# Tuning an antibody against a Pasteurellaceae toxin

Our target is a toxin from Pasteurellaceae: MYKLSALAHRDFLNILDYTENHFGAAQADSYAASLENTLNTLADSPLIGKKYTDLMGNPIMRFPHQQHMIFYRVRQNDIFVVRILHQQMETKLHITYN

We start from this antibody Fv, with each chain numbered sequentially: VH: QVQLQESGPGLVKPSETLSLTCTVSGFSSSTFNIHWVRQAPGKGLEWLGVIVINGHTNYNTPFTSRLTISVDTSKNQFSLKLSSVTAADTAVYYCARQRNQAFDHWGQGTLVTVSS VL: EIVLTQSPDFQSVTPKEKVTITCRASQSIESALHWYQQKPDQSPKLLIKHASTLHSGIPSRFSGSGSGTDFTLTINSLEAEDAATYYCQQHKQLPLTFGQGTKLEIK

The two are predicted to dock like this:
Amino acid sequence: MYKLSALAHRDFLNILDYTENHFGAAQADSYAASLENTLNTLADSPLIGKKYTDLMGNPIMRFPHQQHMIFYRVRQNDIFVVRILHQQMETKLHITYN
Amino acid sequence: QVQLQESGPGLVKPSETLSLTCTVSGFSSSTFNIHWVRQAPGKGLEWLGVIVINGHTNYNTPFTSRLTISVDTSKNQFSLKLSSVTAADTAVYYCARQRNQAFDHWGQGTLVTVSS
Amino acid sequence: EIVLTQSPDFQSVTPKEKVTITCRASQSIESALHWYQQKPDQSPKLLIKHASTLHSGIPSRFSGSGSGTDFTLTINSLEAEDAATYYCQQHKQLPLTFGQGTKLEIK
């Protein structure tokens, strides 16, 4: 199972809004389904991501999904998704979490 | 009723490529995380690598130059190829599903003997 | 790489006894440890996940405990069918690693 931070939840919604506005509702639905499948894959096998360090020096995992990068922490019974950012963004300037 | 079954030749000559297939059934989900683990006769378990259904892989470091794990989603088949084998590669080879970080289903295993 | 060391390597046990098997990790893995049972000529079978969670369908005589570096698998009243080799496995980091195994024999 996966859990979204408040910022990651907003990231997800913004991705869908962008996709719908530029490519239509069908493409947005398809992208949402594929992104959820990737998040479930990470919840089952969280170590497939690469190690990364946020601006605070804390360990975090990252895994690419198409045009985006998923940033998450591994917890005992789930993963905690911190952010879902477009790959062109300077990721260490945009990562914030509790 | 998740089922995994390994298949392939039981005997491989040194320096050749070992090729195995894991056939998977009983899943209702399109997500699938398959690991390969081997066990030399009378020895413990050694993790080789993982593939997820979208083709992303991670390999154990000693095998990165020789190991290829792949998937054919149309056949629900996962493949392992290990090149340049030696007698040290003689083992029972397992495929296993990872769910919630644990290997909850294993195939029956297939013995591969590398004989010179 | 995280090394897991099991104790004992081998134990001959009497039915209905309490059996304890230990697994020590070379560094803290928190609770990221699983236990497997492997009977002769069979594939491994998941017993305990996340150090202490009993997997579905596993008899309640099996239990797991520990965190950090020291972990224990307990069989409270051994049955003859429990003769097997037991492996711990860490999932804290890649590569995934297993302990060397603990073989239990009856009598």
């Amino acid at each position: 199972m996966y859990k979204l931070s408040a910022l990651a939840h907003r990231d997800f919604l913004n991705i869908l809004d962008y996709t719908e506005n530029h490519f239509g509702a069908a493409q947005a639905d398809s992208y949402a389904a594929s992104l959820e499948n990737t998040l479930n894959t990470l919840a089952d096998s969280p170590l497939i991501g690469k190690k990364y360090t946020d601006l605070m020096g804390n360990p975090i995992m990252r895994f690419p999904h198409q045009q985006h990068m998923i940033f998450y922490r591994v917890r005992q019974n789930d993963i905690f998704v911190v952010r879902i950012l477009h790959q062109q963004m300077e990721t260490k300037l945009h990562i914030t979490y509790n | 009723q998740v089922q995994l079954q390994e298949s392939g030749p039981g005997l491989v000559k040194p320096s050749e490529t070992l090729s195995l297939t894991c056939t998977v059934s009983g899943f209702s989900s399109s997500t699938f995380n398959i690991h390969w683990v081997r066990q030399a006769p009378g020895k413990g378990l050694e993790w080789l690598g993982v593939i997820v259904i979208n083709g992303h892989t991670n390999y154990n470091t000693p095998f990165t130059s020789r190991l290829t794990i792949s998937v054919d989603t149309s056949k629900n088949q996962f493949s392992l190829k290990l090149s340049s084998v030696t007698a040290a590669d003689t083992a029972v080879y397992y495929c296993a599903r990872q769910r919630n970080q644990a290997f909850d289903h294993w195939g029956q295993g297939t013995l591969v003997t590398v004989s010179s | 790489e995280i090394v897991l060391t099991q104790s004992p390597d081998f134990q001959s046990v009497t039915p209905k006894e309490k059996v304890t098997i230990t697994c020590r990790a070379s560094q803290s893995i928190e609770s990221a440890l699983h236990w497997y049972q492997q009977k002769p000529d069979q594939s491994p079978k998941l017993l305990i996940k996340h150090a202490s969670t009993l997997h579905s369908g596993i008899p309640s005589r099996f239990s797991g405990s520990g965190s950090g570096t020291d972990f224990t698998l307990t069989i409270n009243s051994l049955e003859a069918e429990d003769a097997a080799t037991y492996y711990c496995q860490q999932h804290k980091q890649l590569p995934l690693t297993f302990g060397q195994g603990t073989k239990l024999e009856i009598k």

Every structure and outcome here is a model's prediction, untested by experiment.

## Heavy CDR3 and CDR1

Our first design makes the heavy swap N100S, and predicted affinity falls sharply. Heavy Asn100 hydrogen-bonds through its backbone to target Asp44; with serine, the antibody cannot be placed reliably on the toxin. Serine has the same backbone atoms, so that bond alone doesn't explain the loss.

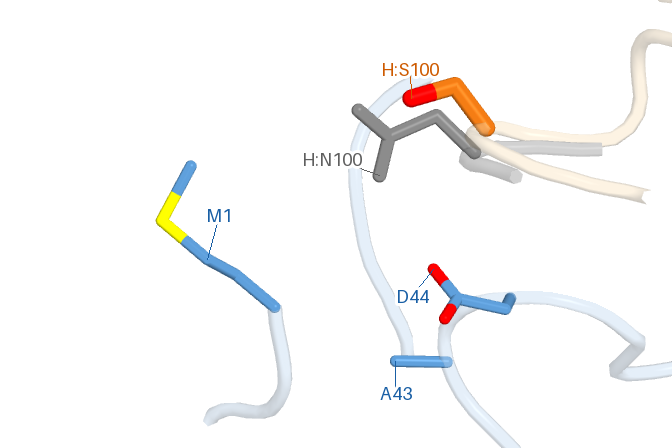
Heavy N100S, laid onto the earlier design's pose, with the old side chain gray, the new one orange, and target Met1, Ala43 and Asp44 blue. Here and below, any dashes link polar atoms that lie close in one sampled model; some don't hold up in repeat predictions, and the text doesn't count them.

Next comes heavy S30N, which leaves predicted affinity about level. Serine hydrogen-bonds to target Asn37, whereas asparagine only grazes it, suggesting that the bond is dispensable. We keep the starting design.

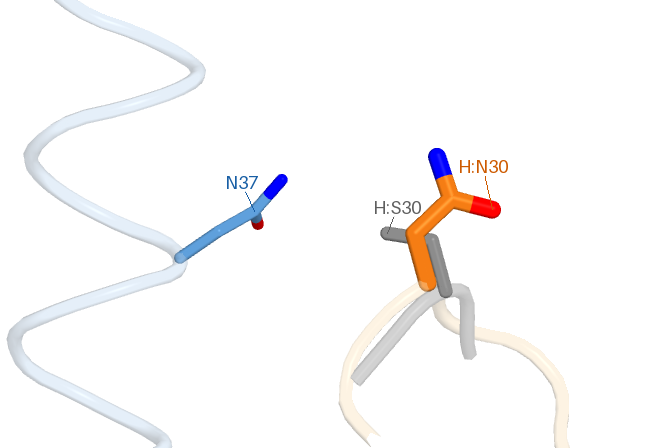
Heavy S30N beside target Asn37.

Pair heavy Q98M with heavy Q101H, and the modelled interaction is essentially unchanged. Methionine gives up glutamine's hydrogen bond to target Ser45 and rests against target Asp44 and Ser45. Histidine trades a bond to the target backbone at Arg75 for one at Ala43. Neither swap is carried forward.

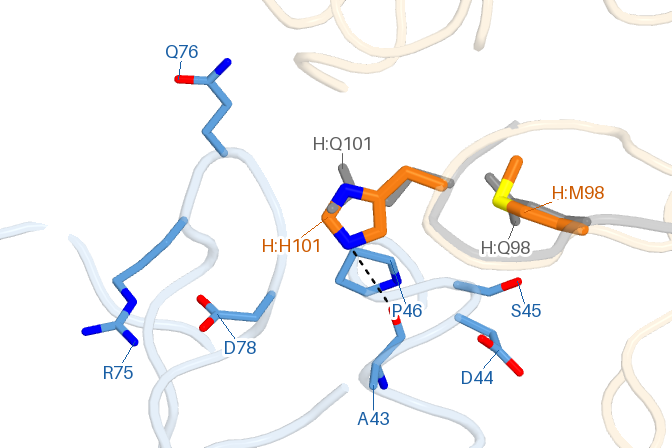
Heavy Q98M and Q101H with target Ala43 through Pro46, Arg75 and Gln76.

## The light chain's edge

With light S31K and H91S, predicted affinity again holds steady. Lysine sits more closely against target Gln76 than serine does, while light position 91 still only brushes target Leu47. Meanwhile, light His50 stops packing against target Gln76, and the heavy chain loses bonds to the backbone of target Thr41 and Arg75. Gains and losses may cancel, and we stay with the start.

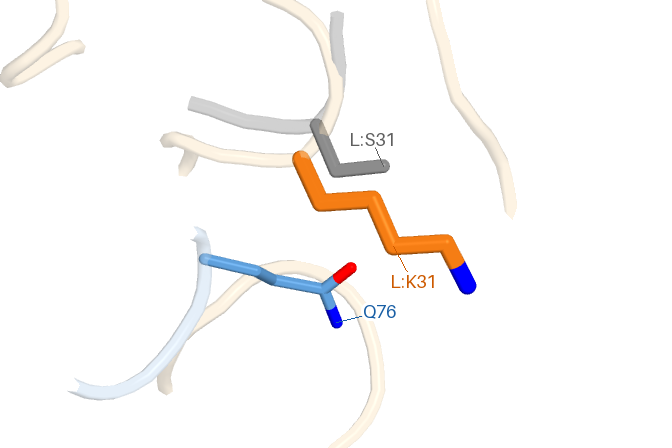
Light S31K beside target Gln76.

## Around target Ser45

Now take heavy Q98M alone: the modelled interaction gets stronger. Again, glutamine's bond to target Ser45 gives way to methionine packing across target Asp44 and Ser45. Heavy His35 picks up a bond to that serine, and light His91 settles against target Pro46 and Leu47, although heavy Asn33 loses its bond to the backbone of target Thr41. A flexible, nonpolar side chain plausibly fills this space well while a neighbor satisfies the serine hydroxyl. This becomes the best design so far.

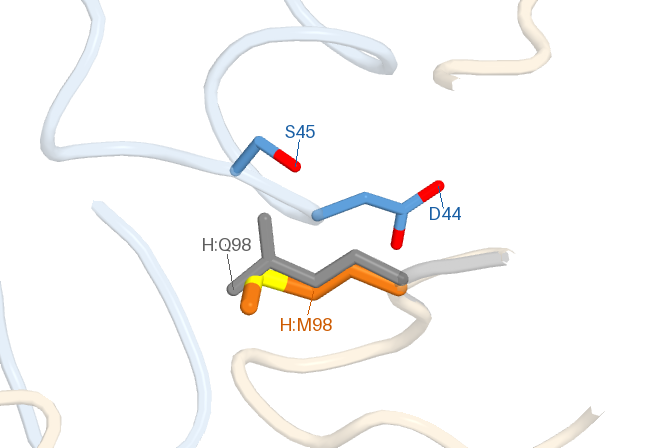
Heavy Q98M with target Asp44 and Ser45.

## Heavy CDR2 and CDR3

Adding heavy I53E is expected to enhance affinity further. Neither isoleucine nor glutamate holds a consistent contact with the target, and light His91 loses its new packing, so the contacts don't explain the gain. We carry both Q98M and I53E forward.

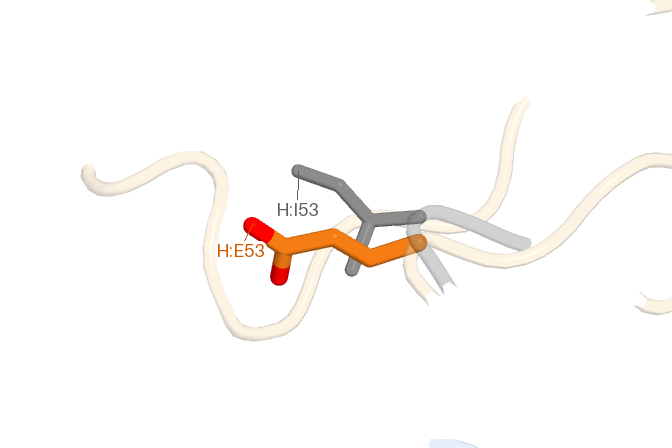
Heavy I53E, with no target residue near enough to draw.

The design with heavy H56Y and Q101Y is far inferior by the score. Heavy His56 bonds to the backbone of target Ile48 and leans on target Phe63, while heavy Gln101 bonds to the target backbone at Asp44, Arg75 and Gln76. With the tyrosines, no dependable arrangement of the complex emerges. Their bulk may be responsible, but we cannot tell which swap matters.

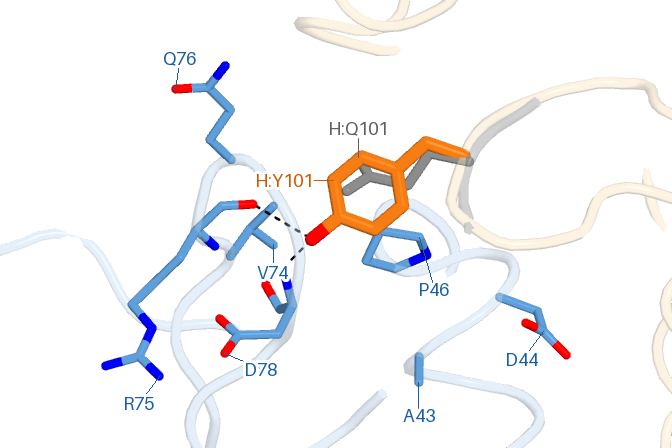
Heavy Q101Y near target Asp44, Pro46, Arg75 and Gln76.

Back on the best design so far, we try heavy Q101H, and predicted affinity falls. Histidine keeps the backbone bond to target Asp44 and the packing against target Pro46, but loses the bonds to target Arg75 and Gln76. Heavy Thr31 also slips from target Asn37. Glutamine's flexible amide probably reaches that stretch of target backbone better than a ring can.

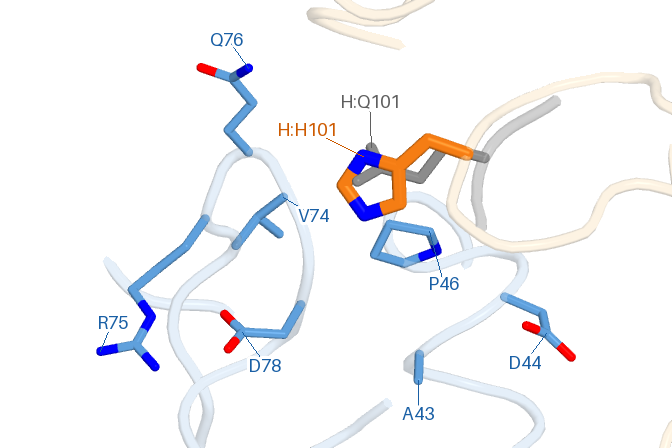
Heavy Q101H near target Asp44, Pro46, Arg75 and Gln76.

Heavy H56M is expected to reduce affinity. Methionine lies against target Phe63 and Pro64, but cannot donate histidine's hydrogen bond to the backbone of target Ile48. Here, extra nonpolar contact apparently fails to pay for a lost polar bond.

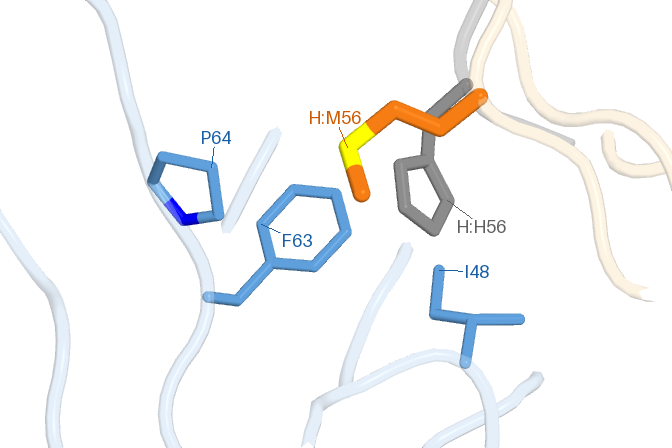
Heavy H56M with target Ile48, Phe63 and Pro64.

When we combine heavy H56F and N58E, the modelled interaction gets weaker. Phenylalanine keeps a ring against target Phe63 but drops the bond to target Ile48. Glutamate loses asparagine's packing against that same isoleucine, and heavy His35 releases target Ser45. Either swap could be responsible.

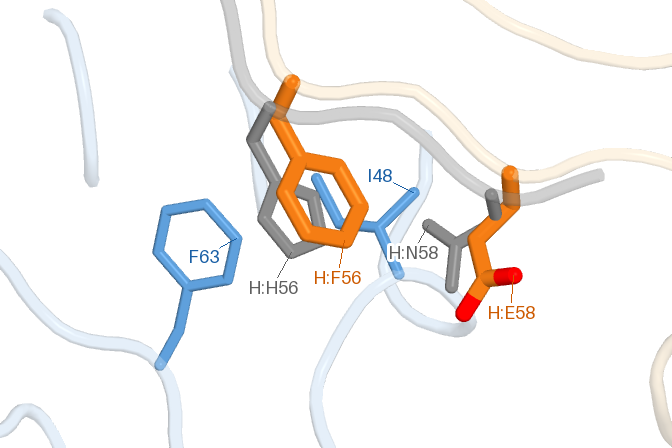
Heavy H56F and N58E with target Ile48 and Phe63.

Predicted affinity also falls with heavy R99N. Arginine lies against target Asp44, which the shorter asparagine scarcely reaches. Both length and a positive charge beside that acidic residue may matter.

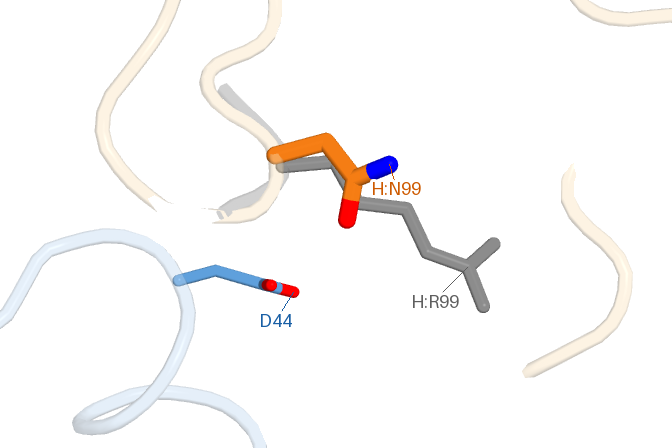
Heavy R99N beside target Asp44.

Put heavy H56Q together with light H91Y, and the modelled interaction gets much weaker. Glutamine stays against target Phe63 but, although polar, misses the bond to target Ile48. Light Tyr91, like the histidine it replaces, hardly meets target Leu47. The missing bond is a familiar pattern, but we cannot assign the whole drop to it.

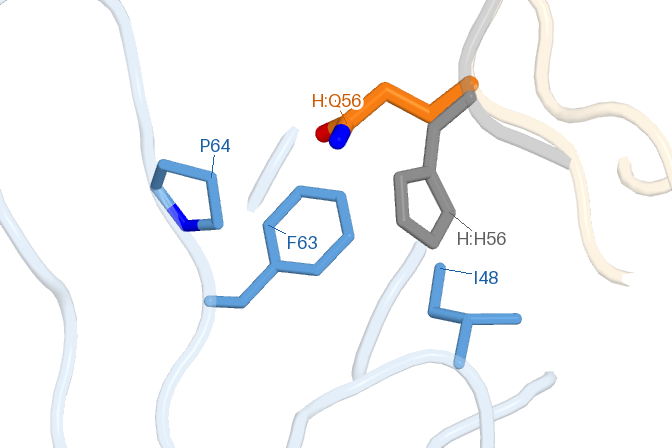
Heavy H56Q with target Ile48, Phe63 and Pro64.

## Along the target helix, from Asn37 toward Ser45

Heavy T31S with heavy M98L roughly ties the best design so far by the score. Serine preserves threonine's packing against target Asn37; leucine keeps methionine's contact with target Ser45 but not Asp44. Heavy Glu53 now touches and hydrogen-bonds to target Thr41, and light His91 meets target Pro46, perhaps compensating. We don't adopt this pair.

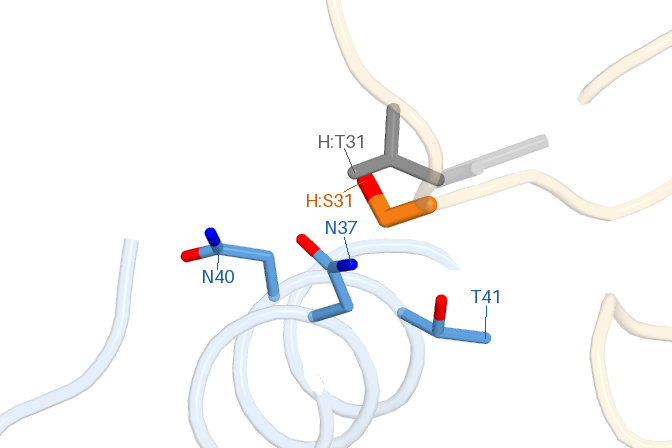
Heavy T31S with target Asn37, Asn40 and Thr41.

The design carrying heavy T31V and N100G is inferior by the score. Valine, which lacks threonine's hydroxyl, only skims target Asn37, Asn40 and Thr41. Glycine retains the backbone bond to target Asp44 but may loosen the loop. Either could outweigh the packing that light His91 gains against target Pro46 and Leu47.

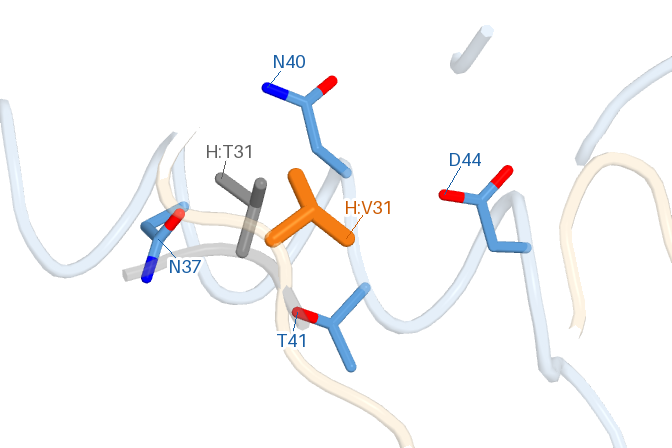
Heavy T31V with target Asn37, Asn40, Thr41 and Asp44.

With heavy M98T, predicted affinity falls steeply. Threonine hydrogen-bonds to target Ser45 and the backbone of target Asp44, but methionine's packing goes, as does the bond from heavy His35 to target Ser45. So new hydrogen bonds need not help. Set glutamine and threonine beside methionine and leucine, and this position seems to prefer nonpolar bulk that leaves the bonding to its neighbor.

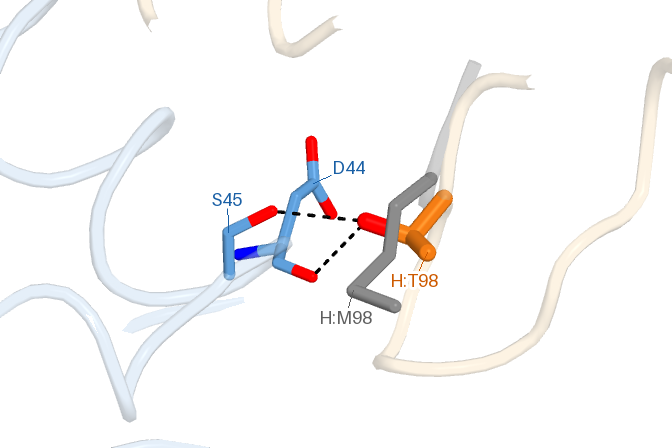
Heavy M98T with target Asp44 and Ser45.

We now combine heavy S30N and T31S, and predicted affinity rises. Heavy position 30 only grazes target Asn37, before and after. Heavy Ser31 keeps the packing against that asparagine and adds hydrogen bonds to its backbone and to target Thr41, which heavy Glu53 also engages. The smaller serine may let this polar network form. But T31S is never tested alone, so the credit belongs to the pair, and we keep both.

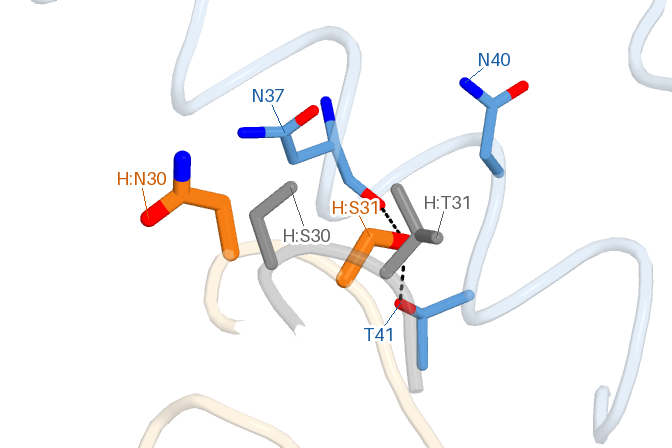
Heavy S30N and T31S with target Asn37, Asn40 and Thr41.

## The whole interface

The overall best design carries heavy S30N, T31S, I53E and Q98M, and is far superior to the start by the score: VH: QVQLQESGPGLVKPSETLSLTCTVSGFSSNSFNIHWVRQAPGKGLEWLGVIVENGHTNYNTPFTSRLTISVDTSKNQFSLKLSSVTAADTAVYYCARMRNQAFDHWGQGTLVTVSS VL: EIVLTQSPDFQSVTPKEKVTITCRASQSIESALHWYQQKPDQSPKLLIKHASTLHSGIPSRFSGSGSGTDFTLTINSLEAEDAATYYCQQHKQLPLTFGQGTKLEIK

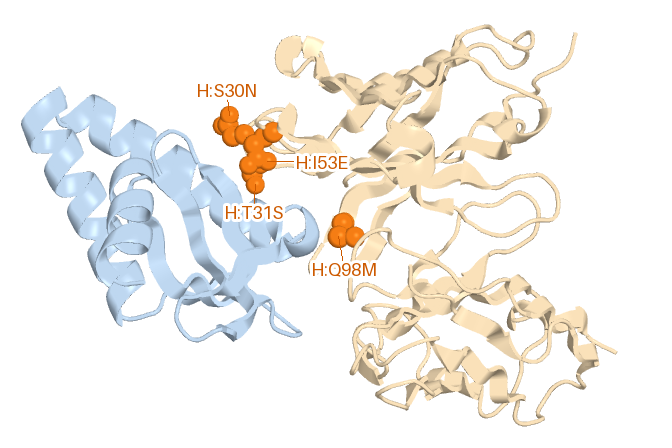
The final complex, with the target pale blue, the antibody pale orange, and side chains that differ from the start as orange spheres.

So what does this toxin want? At target Asp44 and Ser45, the predictions favor a long nonpolar side chain at heavy 98, with heavy Asn33 and His35 supplying hydrogen bonds and heavy Arg99 and Asn100 left in place. They favor side chains that bond to the target backbone: heavy His56 at target Ile48, and heavy Gln101 at target Arg75 and Gln76.

Along the helix, they favor heavy Asn30 paired with a small, polar Ser31, plus heavy Glu53. Heavy Val52 and Asn58 cover target Ile48, while light Leu94 and His50 meet target Leu47 and Gln76, though no swap isolates their contributions.

The predictions disfavor shortening heavy 99 or 100, putting a small polar residue at heavy 98 or a ring at heavy 101, and giving up the hydrogen bond from heavy His56, even in exchange for more packing.